Side-chain choices in a minibinder against histidine triad nucleotide-binding protein 1

The target was a bacterial histidine triad nucleotide-binding protein 1, from a family named for a conserved motif of three histidines.

Target sequence: MGEKGITRDRAGLASTCEFYCEKILKGLLDVPVYFENDQVFAFHHTNPIWENHVVLLPKRHIESLITLEEADNDLLLELMRTAKMIASDFMVRCGAARVYTNLGEYQSSKHLHWHIGCGKQLRPY

The site consisted mostly of loops, bordered by a helix. The binder was a helical miniprotein of 68 residues.

Starting binder sequence: MTELERVALETREAMEKAPEKERRNTLSTLFQEYMALYYKSPLREKIKEAFREIGKKYGISEQEFAND

On the target, Phe19 and Leu29 offered nonpolar surface near the charged Glu18 and Lys23, while Thr46 and Asn47 offered hydrogen bonds. The binder laid its second helix across this region, supported by the following loop and third helix. Its tail ran past target Arg123 and Tyr125 and placed binder Asp68 in a polar pocket lined by target Asn102, His113 and His115.

Each effect came from comparing predicted interfaces, so structures and outcomes alike were computed, not measured. Every mutant was made from, and judged against, the best binder so far, called the working design.

For R24L/E33D/A66R, the predicted effect on binding was strongly unfavorable. Binder Arg24 and Glu33 had formed salt bridges with target Glu105 and Lys23, and the backbone of binder Ala66 had bonded to target Arg123. The mutant could not be placed reliably. Leucine cannot form a salt bridge and aspartate has less reach than glutamate, so lost charge pairing may have contributed.

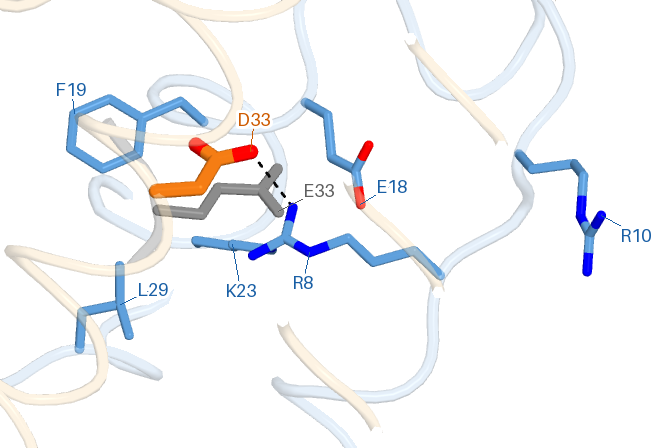
Binder E33D near target Glu18, Phe19 and Lys23, with the old side chain gray, the new one orange and target residues blue. Dashes in these pictures mark polar contacts in a single prediction; the text goes by what most predictions agree on, which may be fewer bonds.

In silico, the affinity of T29N/F31I/Y34A improved over the working design. Binder Thr29 had rested against target Glu18, whereas Asn29 only grazed target Phe19, Ser108 and Ser109. Binder Ile31 kept little of the phenylalanine's contact with target Asn47, and position 34 had no lasting partner either way. The gain may have arisen elsewhere, since binder Met35 reached target Thr46 and the backbone of binder Asp68 bonded to target His113 and His115. All three substitutions were carried forward.

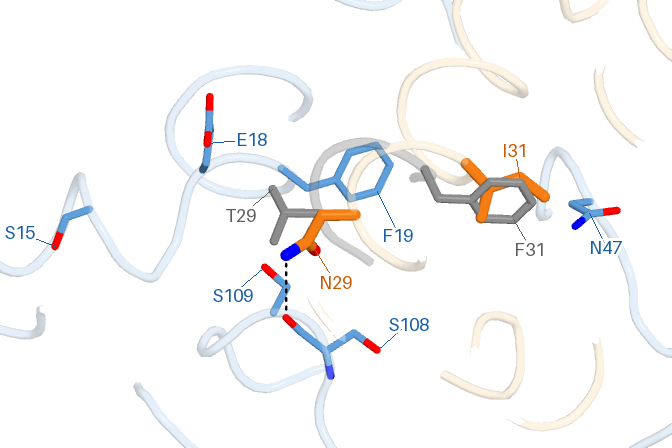
Binder T29N and F31I with target Glu18, Phe19, Asn47 and Ser108.

P19A/R44M/A66G appeared highly detrimental to predicted binding. Binder Pro19 had made no stable contact, but Arg44 had donated a hydrogen bond to the backbone of target Thr46, which a methionine side chain cannot do. No dependable complex emerged. Removing a proline and adding a glycine may also have loosened the binder's loops.

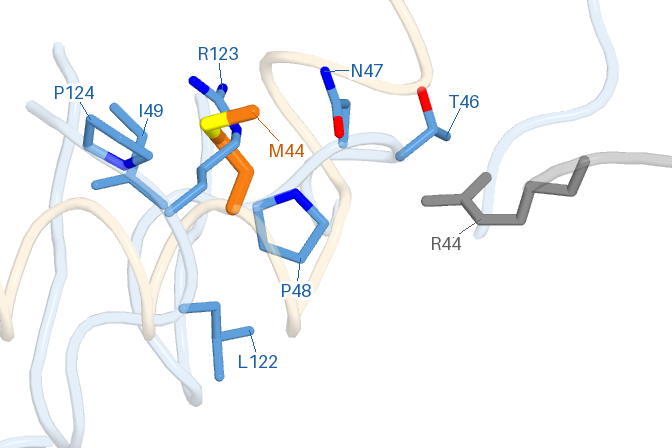
Binder R44M, overlaid on the earlier pose, near target Thr46 and Asn47.

With Q32V/A36P/L37V, modelled binding weakened sharply. Binder Gln32 had lain against target Phe19, and binder Ala36 and Leu37 against target Leu29. The mutant's position was uncertain. Proline lacks the amide hydrogen that a helix needs, so it plausibly distorted the main contact helix, although its effect was not isolated.

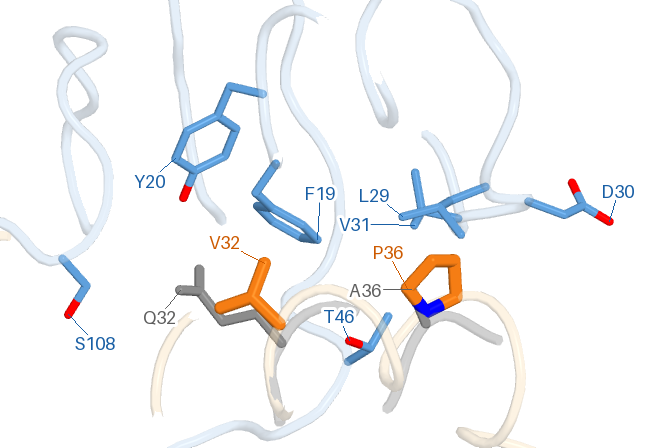
Binder Q32V and A36P, overlaid on the earlier pose, near target Phe19 and Leu29.

The computed effect of P19S/Y39K/Q63S was very unfavorable for binding. Binder Tyr39 had covered target Pro32 and Thr46, while the lysine merely brushed target Asp30. Binder Ser63 still met target Pro124 but lost the glutamine's packing and hydrogen bond with target Tyr125. Binder position 19 stayed out of contact. The binder also shifted, perhaps because two separate supports were weakened together.

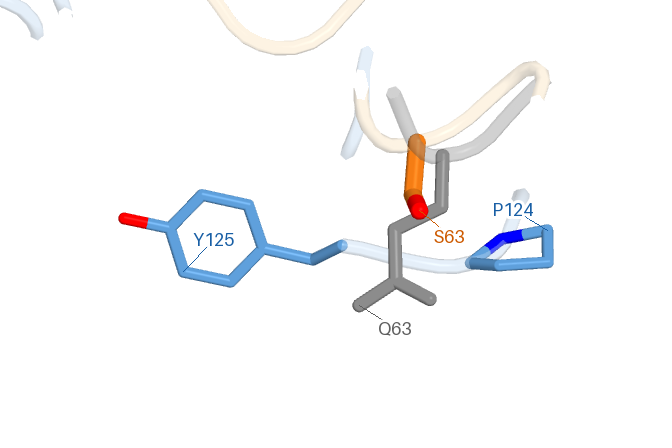
Binder Q63S beside target Pro124 and Tyr125.

The predicted affinity of M35G/D68E declined relative to the working design. Binder Met35 had leaned on target Thr46 and Asn47, and glycine left almost none of that contact. Binder Glu68 retained hydrogen bonds to target Asn102, His113 and His115, but binder Gln63 lost its hold on target Tyr125. The longer acid may have displaced the tail, or glycine may have cost packing and helix stability.

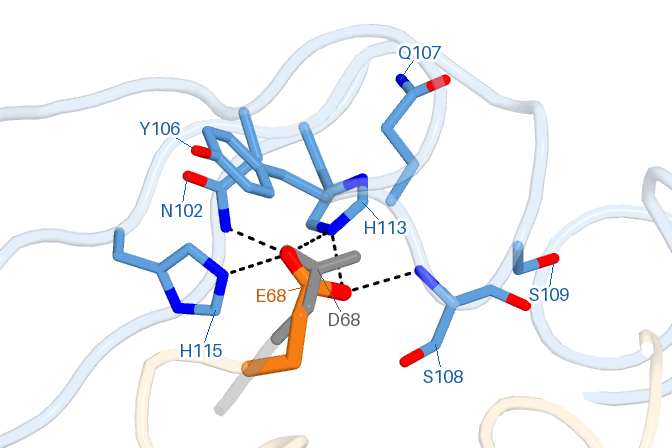
Binder D68E among target Asn102, Ser108, His113 and His115.

S28Y/Q32I/Q63Y appeared severely detrimental to modelled binding. Binder Ser28 had hydrogen-bonded to target Ser108, binder Gln32 had contacted target Phe19, and binder Gln63 had bonded to the backbone of target Tyr125. No trustworthy arrangement was found, so crowding by a tyrosine in the small serine's place was only one possible explanation.

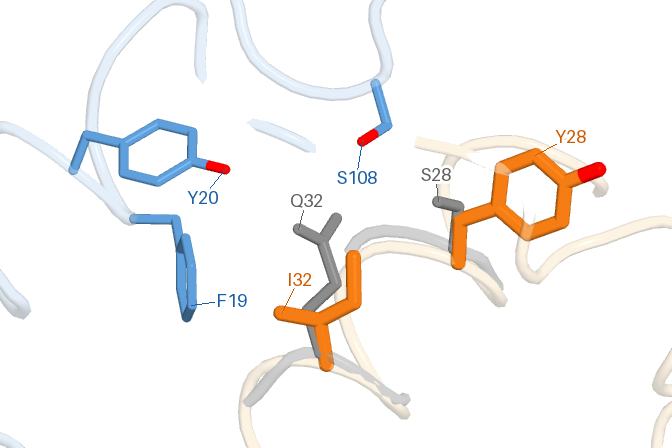
Binder Q32I and S28Y with target Phe19, Tyr20 and Ser108.

With E22P/R44Y, predicted binding fell steeply. Binder Glu22 had no regular partner, whereas Arg44 had bonded to the backbone of target Thr46. The new contacts could not be read with confidence. Either a proline in the second helix or the exchange of arginine for a ring could have been responsible.

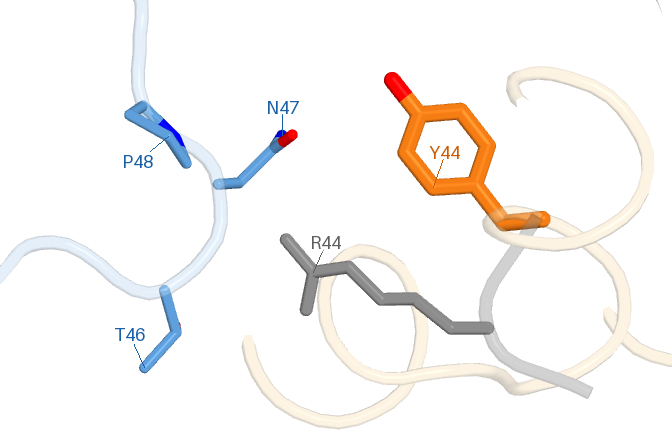
Binder R44Y, overlaid on the earlier pose, beside target Thr46, Asn47 and Pro48.

For E22L/R24H/A36Y, the expected effect on binding was strongly unfavorable. Binder Arg24 had held target Glu105 by both side chain and backbone, and binder Ala36 had sat against target Leu29. The mutant found no convincing placement. Histidine is shorter than arginine and mostly neutral, and tyrosine may have been too large for the alanine's space.

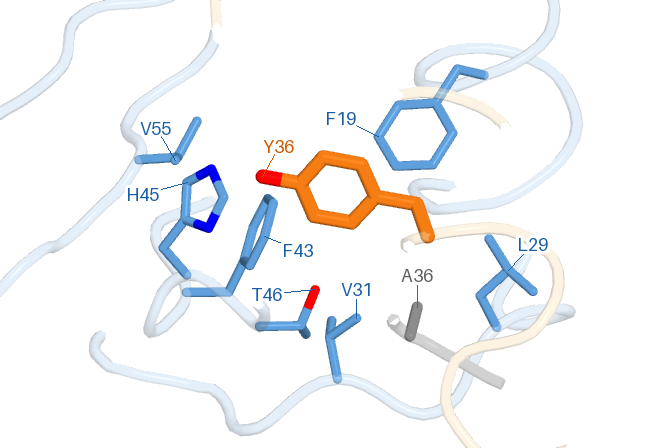
Binder A36Y among target Phe19, Leu29, Val31 and Thr46.

In silico, the affinity of Y39K/A66V dropped far below that of the working design. The substitutions removed the binder ring that met target Pro32 and Thr46 and added a branched side chain where the tail's backbone bonded to target Arg123. The resulting geometry was unreliable, but a second setback with Lys39 suggested that the ring mattered.

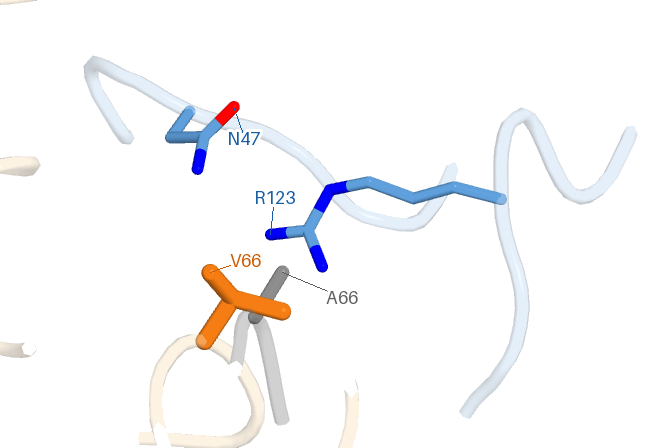
Binder A66V near target Asn47 and Arg123.

E22D/N29S/Y39R appeared very harmful to computed binding. Binder Arg39 kept contact with target Pro32 and gained a salt bridge and hydrogen bond with target Asp30, but left target Thr46. Binder Ser29 only skimmed target Ser108, and binder Asp22 had no steady partner. The backbone of binder Asp68 also lost its bonds to the target histidines. A new salt bridge evidently did not guarantee a better interface.

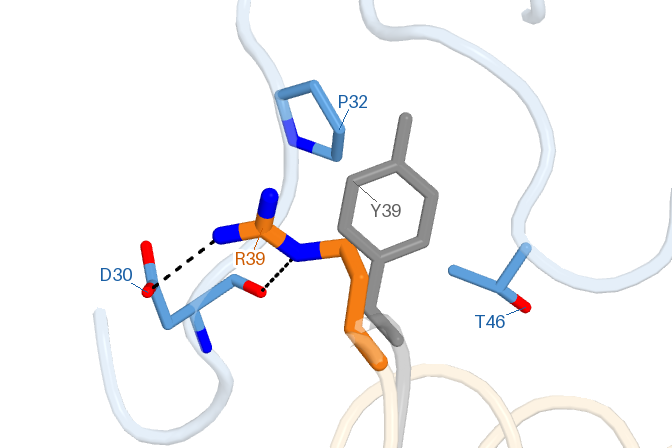
Binder Y39R with target Asp30, Pro32 and Thr46.

With R24Y/Q32I/D68S, binding was predicted to weaken greatly. These binder positions had engaged target Glu105, Phe19 and the histidine pocket, respectively, and no credible complex remained. Tyrosine lacks arginine's charge, and serine probably could not span the aspartate's hydrogen-bond network, but the individual costs could not be separated.

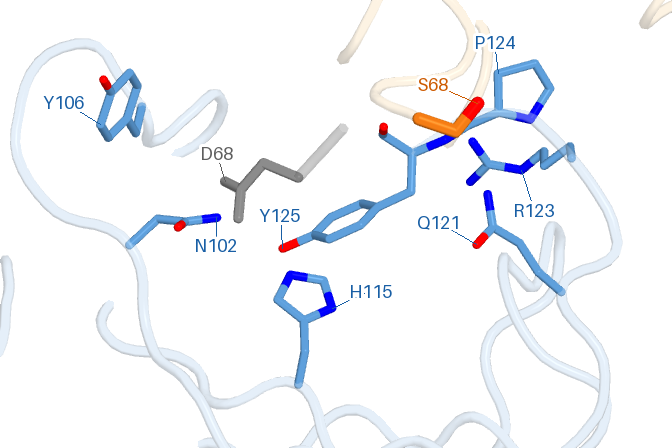
Binder D68S, overlaid on the earlier pose, near target Asn102, His115 and Arg123.

The modelled effect of L37F/Y39F/R44Y was favorable for binding. Binder Phe37 kept target Leu29 and also reached target Gly2. Binder Phe39 still covered target Pro32 and Thr46, suggesting that the hydroxyl was dispensable, and binder Tyr44 preserved the bond to the target Thr46 backbone. The binder shifted, bringing its Ala36 against target Phe19 and Thr46. All three substitutions entered the working design. Since R44Y was tolerated here, proline became the likelier cause of the E22P/R44Y result.

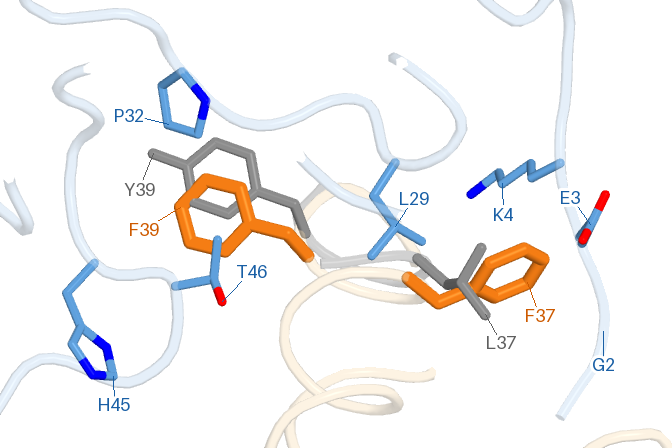
Binder L37F and Y39F with target Gly2, Leu29, Pro32 and Thr46.

The computed affinity of M35T/A36N declined steeply from the new working design. Binder Met35 had rested on target Asn47, and binder Ala36 had fitted against target Phe19 and Thr46. The mutant had no well-defined position. Asparagine may have been too large and polar for that spot, and both new residues favor helices less than those they replaced.

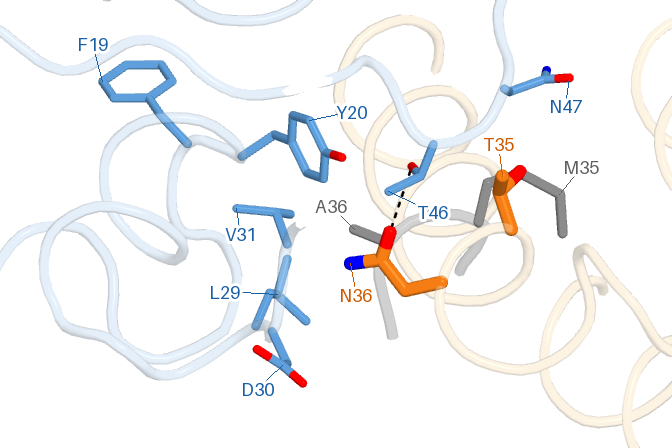
Binder A36N and M35T near target Phe19, Leu29, Thr46 and Asn47.

A34Y/F37K/D68N appeared detrimental to predicted binding. Binder Tyr34 found no lasting contact, and Lys37 kept target Leu29 but not target Gly2. Binder Asn68 lay against target Ser108 without the aspartate's hydrogen bonds to target Asn102, His113 and His115. Because asparagine is nearly the same size as aspartate, this hinted that the pocket preferred a carboxylate.

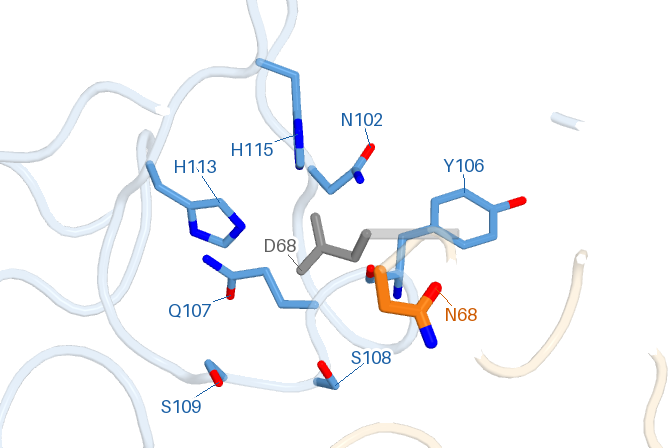
Binder D68N among target Asn102, Ser108, His113 and His115.

With E33W/S41E, modelled binding became much weaker. Binder Glu33 had paired with target Lys23, while binder Ser41 had no consistent contact. The mutant could not be positioned with any certainty. Tryptophan removed the charge and added considerable bulk, but the contacts did not establish a cause.

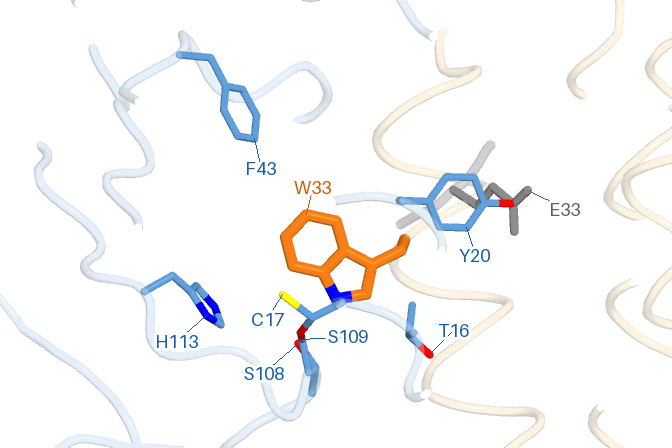
Binder E33W with target Thr16, Cys17, Tyr20 and Ser109.

For Q32V/D68H, the predicted effect was heavily unfavorable. Binder Gln32 had lain on target Phe19 and binder Asp68 had occupied the histidine pocket, and no reliable complex formed without them. Histidine offers no negative charge, while valine branches close to the backbone and suits a helix poorly, so either could have contributed.

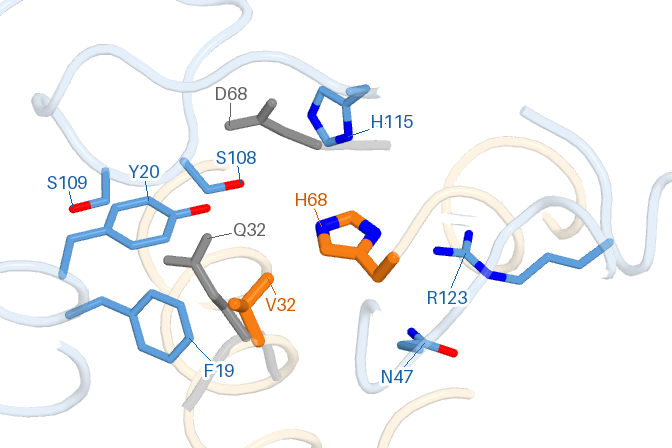
Binder D68H and Q32V, overlaid on the earlier pose, near target Phe19, Ser108 and His115.

In silico, the affinity of K40M/K48I/Q63H fell far short of the working design's. Binder Lys40 had formed a salt bridge with target Asp30, binder Lys48 a hydrogen bond with target Asn47, and binder Gln63 another with the target Tyr125 backbone. The new arrangement was uncertain, but neither nonpolar replacement could have reproduced its lysine's polar contact.

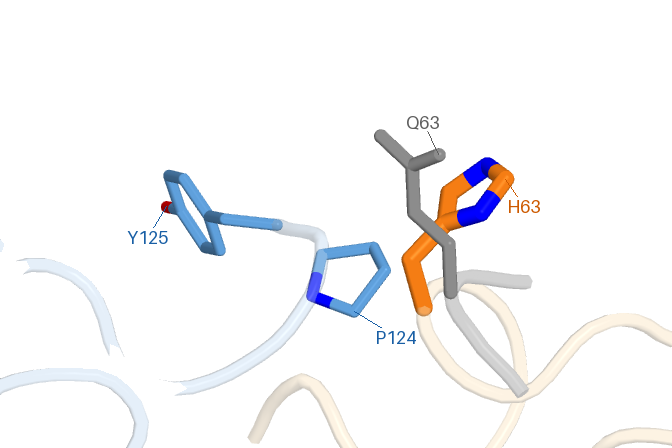
Binder Q63H beside target Pro124 and Tyr125.

I31F/E33I appeared beneficial to predicted binding. Binder Phe31 restored packing against target Asn47. Binder Ile33 gave up the salt bridge and nestled among target Glu18, Phe19, Lys23 and Leu29, while binder Asn29 gained hydrogen bonds to target Ser108 and Ser109. These gains apparently outweighed losses that included the bridge from binder Lys40 to target Asp30. Lost charge alone therefore seemed a poor explanation for the earlier Trp33 mutant. Both substitutions were kept.

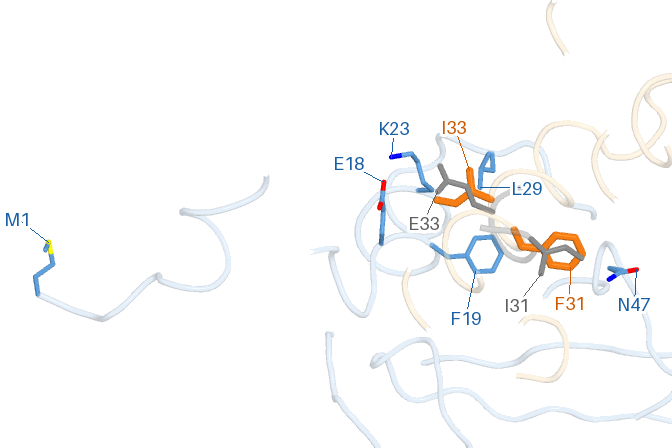
Binder E33I and I31F with target Glu18, Phe19, Lys23, Leu29 and Asn47.

That mutant was the best design overall, with far better predicted binding than the start. It carried T29N/E33I/Y34A/L37F/Y39F/R44Y, position 31 having returned to phenylalanine.

Final binder sequence: MTELERVALETREAMEKAPEKERRNTLSNLFQIAMAFYFKSPLYEKIKEAFREIGKKYGISEQEFAND

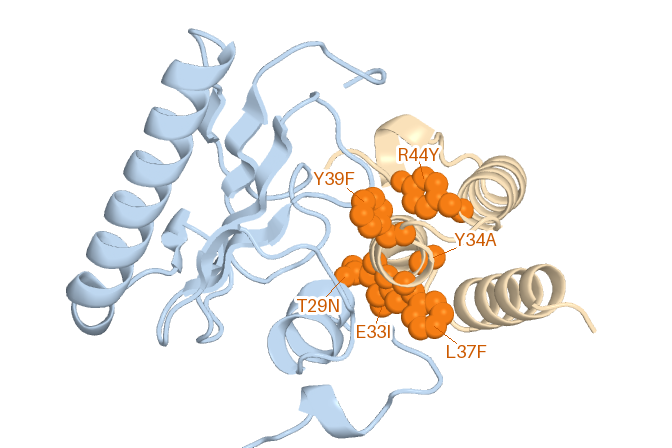
The final complex, with the target pale blue, the binder pale orange and side chains that differ from the start as orange spheres.

The predictions favored a binder whose second helix presented a closely fitted, largely nonpolar face to target Phe19 and Leu29. On the binder, this meant glutamine at 32, a medium-sized hydrophobic residue at 33, a small alanine at 36 and phenylalanine at 37. Around target Pro32, Thr46 and Asn47, they favored packing from binder Phe31, Met35 and an aromatic ring at 39, with hydrogen-bond donors at binder positions 44 and 48.

The polar part of the site favored specific partners: binder Arg24 for target Glu105, small polar residues at binder positions 28 and 29 for target Ser108 and Ser109, and a terminal aspartate for the histidine pocket. Binder Ala66 and Asn67 held the tail against target Arg123.

The predictions disfavored mutants with proline or glycine in the binder's contact helix, valine or isoleucine at 32, larger residues at 36, a positive charge at 39, or replacements for Arg24, Gln63, Ala66 or Asp68. Because every mutant combined substitutions, these preferences remained inferences, firmest where several different mutants agreed.